Interviewer: What is the target, and where does the binder sit on it?

Designer: The target is a Lar family restriction alleviation protein. Its site combines an exposed strand edge, a neighboring hydrophobic patch formed largely by loops, and charged residues around the rim. A 93-residue minibinder pairs a short strand with that edge and lays helices over the patch. All structures and outcomes here come from computation, with no experimental measurement behind them.

Interviewer: The target sequence is: MKPMIFDLNLPQWASLLECPFCGGNAELFSDGDGVYAGCATRQCVIKPITDTYETKREAIRAWNRRPA

The starting binder is: QSLAERVISALLRFLEQNPGMLVKANLRRAARIAGEEPDEEDAEPPLPPSARARRAFARRRFRRLKRRIRRSPRYARRLARQIEKNTPGPLSQ

A model of the two together, with the target as the first chain:
């Protein structure tokens, strides 16, 4: 099944912060409802993910939101 | 406060401060670190198709993760080191 979003690459203007628990890379993923961001590190025990959004921008914003 | 409770509090604070975030949890790896055999519930199945189901799934997995943190001091220390190592700048509170 193809994802709802064909291109999961990050836009040039955006980046995903490192996972706050393992320090590893994060990536965008797709599911049947849209796109979410999450820790892509296989050894991460926590593996945080965002909720699913309609756009990559929303998922990136949700992942990078770190309140003070 | 025990190390396990400090680690759990850090995870809860993260979730409270990031309401669009969930903990998927790698329960098989958590079991291995704790010296336990993983069971069927520790498998990492595909996320459920609906947002409500995904949140319920994540809550269930997080509850299991908390139990392992409390049972295994070795696992709690591993997580504490990871949190301390990876909380500089914008990732920390």
């Amino acid at each position: 099944m193809k994802p709802m979003i064909f291109d999961l690459n990050l836009p040039q203007w955006a980046s995903l912060l490192e996972c706050p628990f393992c320090g590893g890379n994060a990536e965008l993923f797709s599911d049947g409802d849209g796109v979410y961001a999450g820790c892509a590190t296989r050894q991460c025990v926590i593996k945080p993910i965002t909720d699913t959004y309609e756009t990559k921008r929303e998922a990136i914003r949700a992942w990078n939101r770190r309140p003070a | 406060q025990s190390l396990a409770e400090r680690v759990i509090s850090a995870l809860l604070r993260f979730l409270e401060q990031n309401p669009g975030m969930l903990v998927k949890a790698n329960l098989r790896r958590a079991a291995r670190i704790a010296g336990e055999e993983p069971d069927e519930e520790d498998a990492e199945p595909p996320l459920p198709p609906s947002a409500r189901a995904r949140r319920a799934f994540a809550r269930r997995r997080f509850r299991r993760l908390k139990r392992r943190i409390r049972r295994s001091p070795r696992y709690a220390r591993r997580l504490a080191r990871q949190i301390e190592k990876n909380t500089p700048g914008p990732l920390s509170q």

What happens when the binder takes G20K and L47W together?

Designer: Predicted binding is about the same, so the start remains the working design. Both positions lie in loops. Binder position 20 hydrogen-bonds to target D51 backbone to backbone, which lysine does just as glycine does. Binder L47 rests against target Y36 and I49, while the bulkier tryptophan keeps only I49.

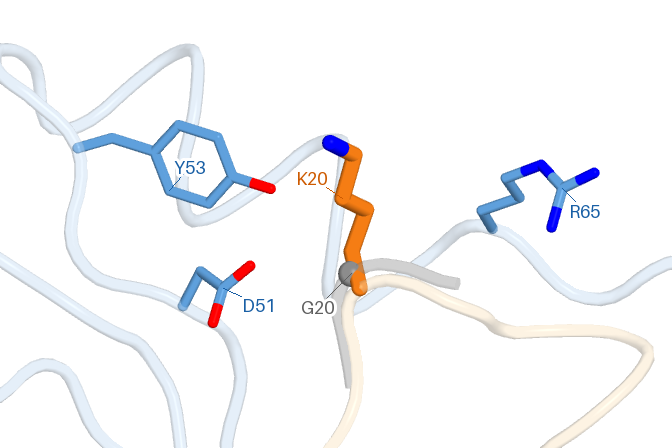
Binder G20K near target D51, Y53 and R65, with the old side chain in gray, the new one in orange and target residues in blue. Each close-up shows one of several predicted models, with close polar atoms joined by dashes; the discussion ignores those that don't recur across predictions.

Interviewer: What about N86W, in the binder's fourth helix?

Designer: It scores level with the working design and is not kept. The asparagine lies along target F21, C22 and G23 and hydrogen-bonds to the backbone of the first two. Tryptophan retains only contact with F21, so its larger nonpolar surface may just offset the lost bonds.

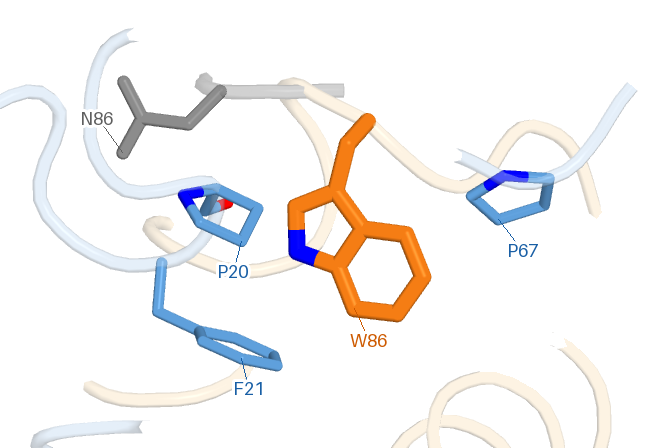
Binder N86W beside target P20, F21 and P67, with the old binder laid onto the new pose.

Interviewer: And V23F, on the binder's strand?

Designer: That substitution is predicted to bind better. Valine reaches only target I46, whereas phenylalanine spans F21, I46 and P48. The ring probably fills hydrophobic space that valine leaves open. The gain comes even though binder R29 loses a hydrogen bond to target Q43 and binder E44 loses a salt bridge to target K47. V23F enters the working design.

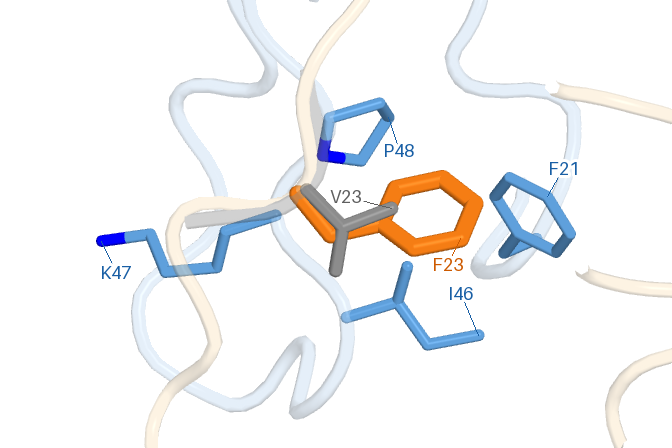
Binder V23F among target F21, I46, K47 and P48.

Interviewer: How does L22F fare, one position along?

Designer: The calculation shows no real preference, and leucine stays. Either residue makes the backbone hydrogen bond to target I49. Leucine also leans on I49, while phenylalanine lies against target T50 and D51 instead, apparently an even exchange.

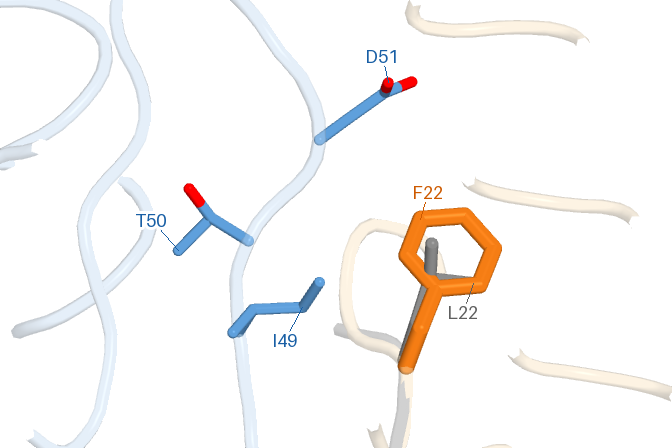
Binder L22F alongside target I49, T50 and D51.

Interviewer: Suppose R29E in the second helix is combined with Y75L in the fourth.

Designer: The pair is expected to help, and both are carried forward. Glutamate touches target Q43 and V45, as arginine does. Binder L75 gives up tyrosine's steady contact with target V45, which binder L79 now reaches. Removing a positive charge near the target loop bearing R42 may reduce repulsion, or the smaller residue at 75 may let the helix settle differently. This variant cannot separate the two.

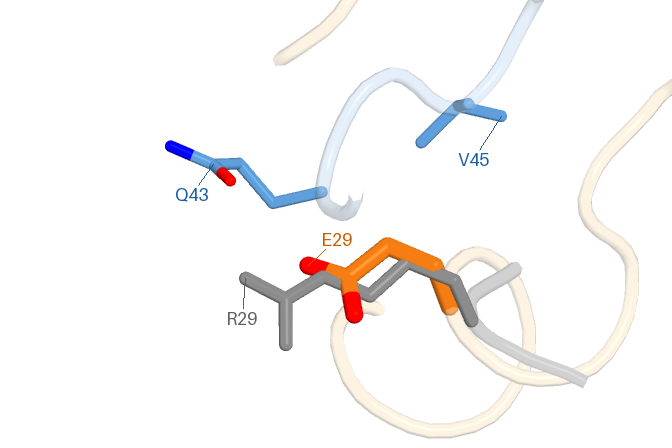
Binder R29E with target Q43 and V45.

Interviewer: What does P90L do, in the loop near the binder's end?

Designer: It scores above the working design and is adopted. Proline has no steady target contact, and leucine only grazes target F21. Elsewhere, binder Q17 gains a backbone hydrogen bond to target R65, and binder R54 meets target Y36 but loses its salt bridge to D33. Replacing proline may free the loop, though the contacts do not clearly explain the gain.

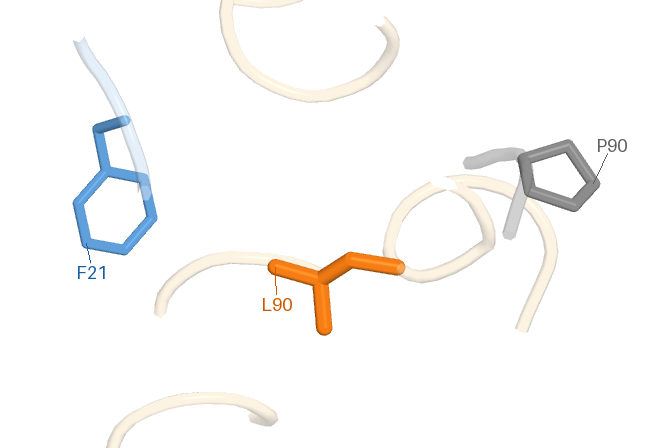
Binder P90L near target F21, with the old binder laid onto the new pose.

Interviewer: How about L79F with I83V, both in the fourth helix?

Designer: Predicted binding is weaker, so neither is kept. Binder L79 covers target V45 and I46, while phenylalanine shifts to F21 and I46. Shortening binder I83 to valine leaves it only brushing target F21. The original pair probably fits the patch more closely, but the loss cannot be assigned to either substitution alone.

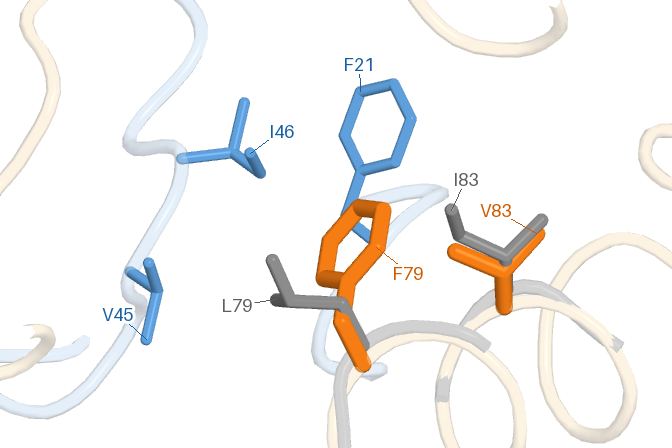
Binder L79F and I83V over target F21, V45 and I46.

Interviewer: And Q17I in the first helix, with L65I in the third?

Designer: The prediction hardly moves, and the working design stands. Binder I17 preserves glutamine's contact with target P67 and the backbone hydrogen bond to R65. Binder position 65 is marginal either way, skimming target V45 and I46 as leucine and just V45 as isoleucine.

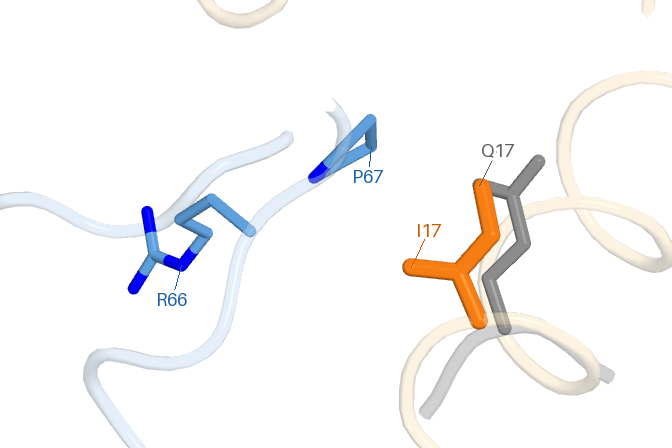
Binder Q17I beside target R66 and P67.

Interviewer: What comes of F14D together with N18W?

Designer: This variant is predicted to bind far worse and is set aside. Binder F14, in the first helix, covers target P20 and F21, and aspartate keeps only F21. In the following loop, binder N18 scarcely reaches the target's tail, while tryptophan contacts target P20, W63, R66 and P67 and hydrogen-bonds to the backbone of A62 and W63. The salt bridge from binder R55 to target D51 also disappears. Burying a charge against a hydrophobic patch is a plausible cause, although the tryptophan could contribute despite its added contacts.

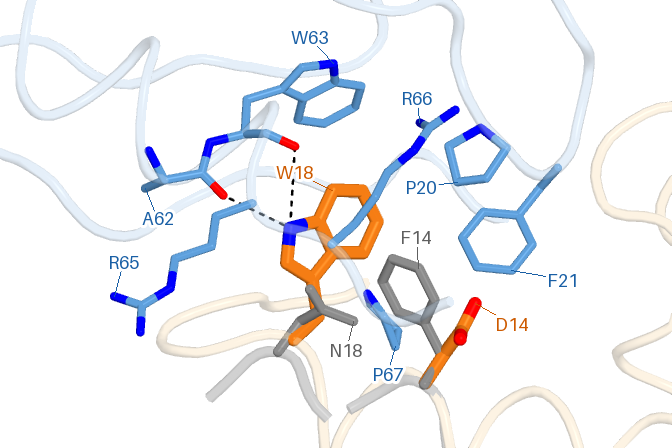
Binder N18W and F14D with target P20, F21, A62, W63, R65, R66 and P67.

Interviewer: Back at binder position 29, what about E29T?

Designer: It scores about the same, so glutamate stays. Threonine sits against the same target residues, Q43 and V45, which suggests that this position does not need a negative charge.

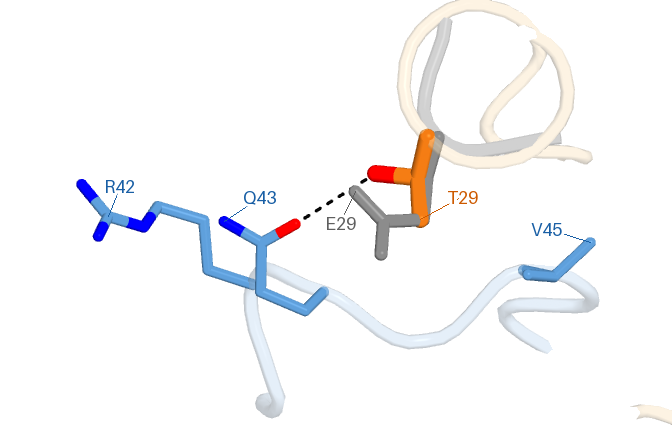
Binder E29T near target R42, Q43 and V45.

Interviewer: And F14Y?

Designer: It is expected neither to help nor to hurt, and is not adopted. Tyrosine preserves the ring's contacts with target P20 and F21, reaches P67 and hydrogen-bonds to R66. That bond may do little more than replace bonds to water, and binder I83 meanwhile loses contact with target F21.

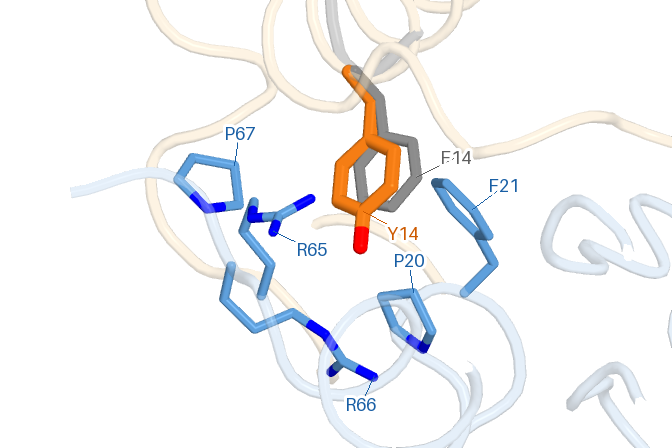
Binder F14Y among target P20, F21, R65, R66 and P67.

Interviewer: What if L22Q is paired with K24A, just past the binder's strand?

Designer: Predicted binding is essentially unchanged, and neither is kept. Glutamine holds leucine's contacts with target I49 and adds a hydrogen bond to D51. Alanine keeps the backbone bond to target K47 and removes a positive charge beside it, but loses lysine's contact with I49. These gains and losses may cancel.

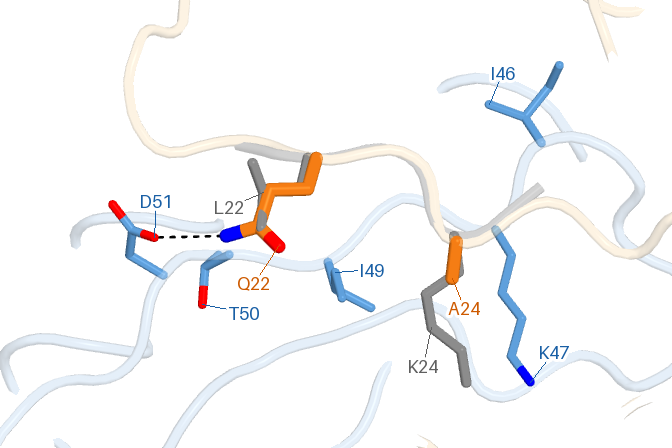
Binder L22Q and K24A along target I46, K47, I49, T50 and D51.

Interviewer: How does F23Y compare?

Designer: The two score alike, and phenylalanine remains. Tyrosine meets the same target F21, I46 and P48, so the hydroxyl seems to be accommodated without adding anything.

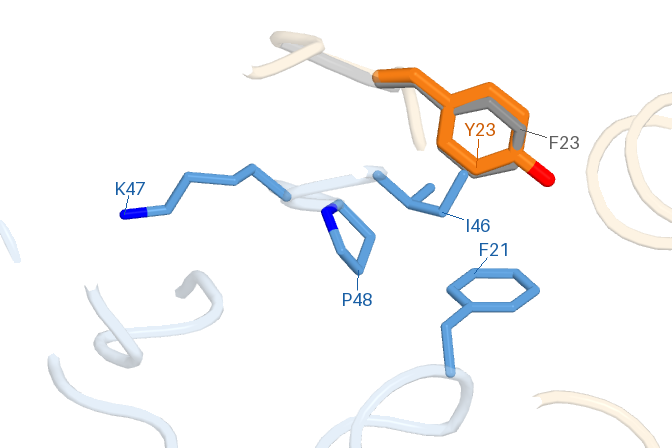
Binder F23Y with target F21, I46, K47 and P48.

Interviewer: And F23W?

Designer: Tryptophan is disfavored by the calculation and is dropped. It still touches target F21, I46 and P48, so its partners alone do not explain the result. The double ring may be too bulky for the space. Binder I83 loses target F21 here, but that also happens in variants that score level.

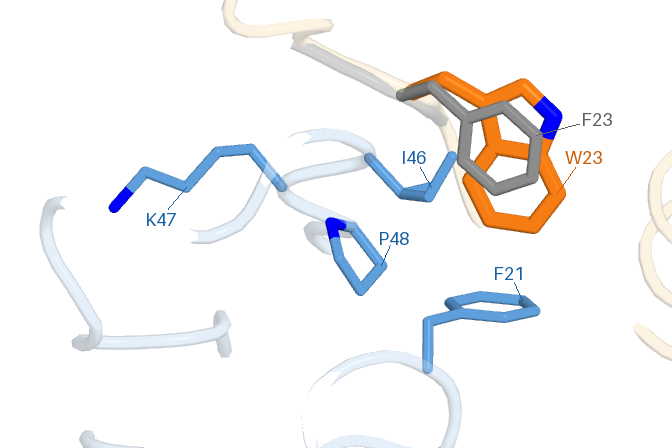
Binder F23W with target F21, I46, K47 and P48.

Interviewer: What is the effect of Q17E with K24P?

Designer: There is no appreciable change in predicted binding, and the working design stays as it is. Binder E17 loses the backbone bond to target R65 and only skims P67. Proline keeps lysine's contact with target I49 but, lacking an amide hydrogen, forfeits the backbone bond to K47. Relief of the repulsion between binder K24 and target K47 might compensate.

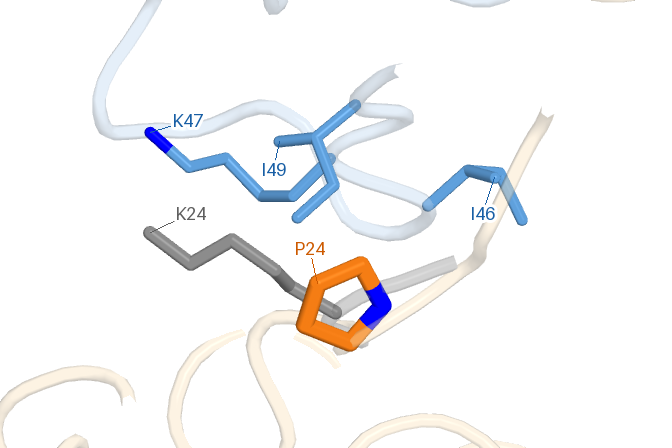
Binder K24P beside target I46, K47 and I49.

Interviewer: What about G20N?

Designer: It comes out even in the calculation, so glycine is retained. The backbone hydrogen bond to target D51 persists, as it does with lysine. The main chain seems to be what matters at this binder position.

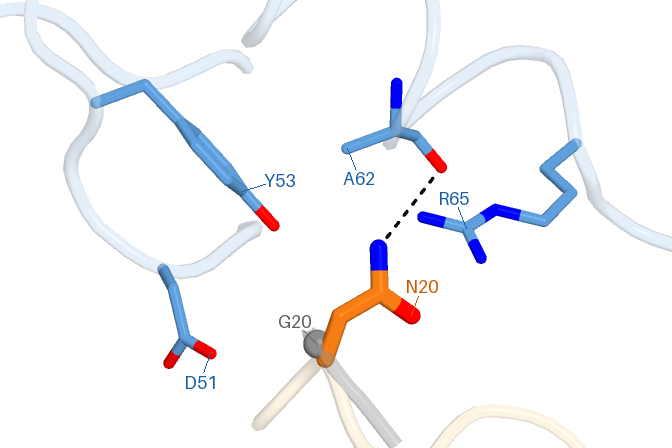
Binder G20N near target D51, Y53, A62 and R65.

Interviewer: And E29Q?

Designer: It scores neither above nor below the working design and is not kept. Contacts with target Q43 and V45 are unchanged. Since glutamate, threonine and glutamine fare alike, the earlier paired gain more likely reflects removing arginine, introducing Y75L, or both.

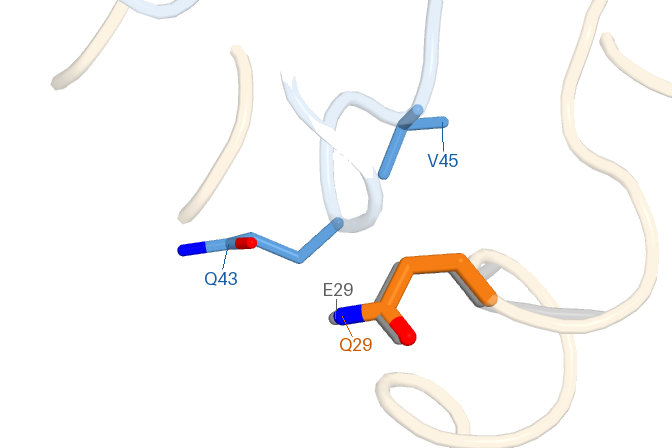
Binder E29Q with target Q43 and V45.

Interviewer: How does F14M do alongside N26M, in the loop after the binder's strand?

Designer: The variant is predicted to bind about equally well and is not carried forward. Binder M14 covers target P20 and F21 as phenylalanine does, and reaches P67, suggesting that a flexible nonpolar chain can stand in for the ring. Binder M26 loses asparagine's hydrogen bond to the backbone of target R42, but keeps the backbone bond to V45 and the contacts with V45 and K47.

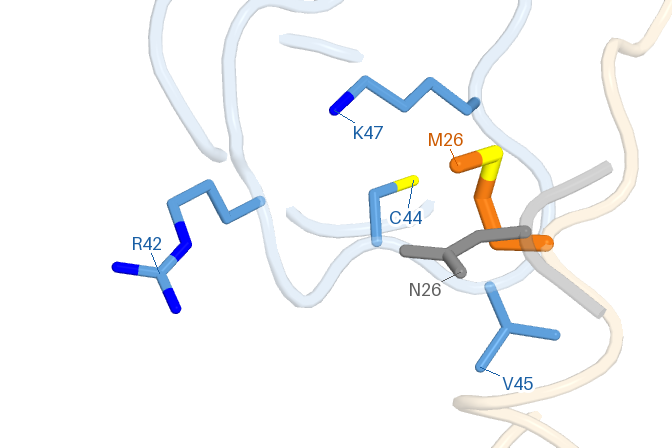
Binder N26M among target R42, C44, V45 and K47.

Interviewer: Which design comes out best overall?

Designer: The one carrying V23F, R29E, Y75L and P90L. It is predicted to bind far better than the start, and its interface is modelled with confidence.

Its sequence is: QSLAERVISALLRFLEQNPGMLFKANLREAARIAGEEPDEEDAEPPLPPSARARRAFARRRFRRLKRRIRRSPRLARRLARQIEKNTPGLLSQ

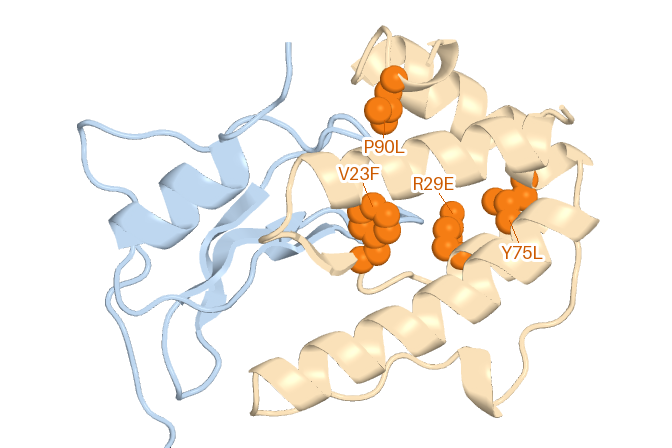
The whole final complex, with the target in pale blue, the binder in pale orange and side chains that differ from the start as orange spheres.

Interviewer: So what does this target want from a binder?

Designer: The predictions favor backbone pairing along the target's edge, combined with well-sized nonpolar side chains on the adjacent patch. Binder residues 20 to 26 supply the pairing, running along target V45 to D51, and positions 20, 22, 24 and 26 tolerate quite different side chains. Binder position 23 is more selective, favoring phenylalanine or tyrosine against target F21, I46 and P48.

Around it, binder position 14 accepts phenylalanine, tyrosine or methionine over target P20 and F21, and binder L79 and I83 are favored as a pair. Binder position 29 takes glutamate, threonine or glutamine, all assessed with L75 present, and leucine is preferred to proline at 90. The best design also retains binder L11 and M21 as nonpolar contacts, and salt bridges from binder R54 and R55 to target D31 and D51, though no variant tests these directly.

The calculations argue against valine or tryptophan at binder position 23, the L79F and I83V pair, keeping R29 together with Y75, and above all F14D with N18W. Extra bulk or extra hydrogen bonds do not by themselves strengthen predicted binding, and the fit to the hydrophobic patch appears to matter more.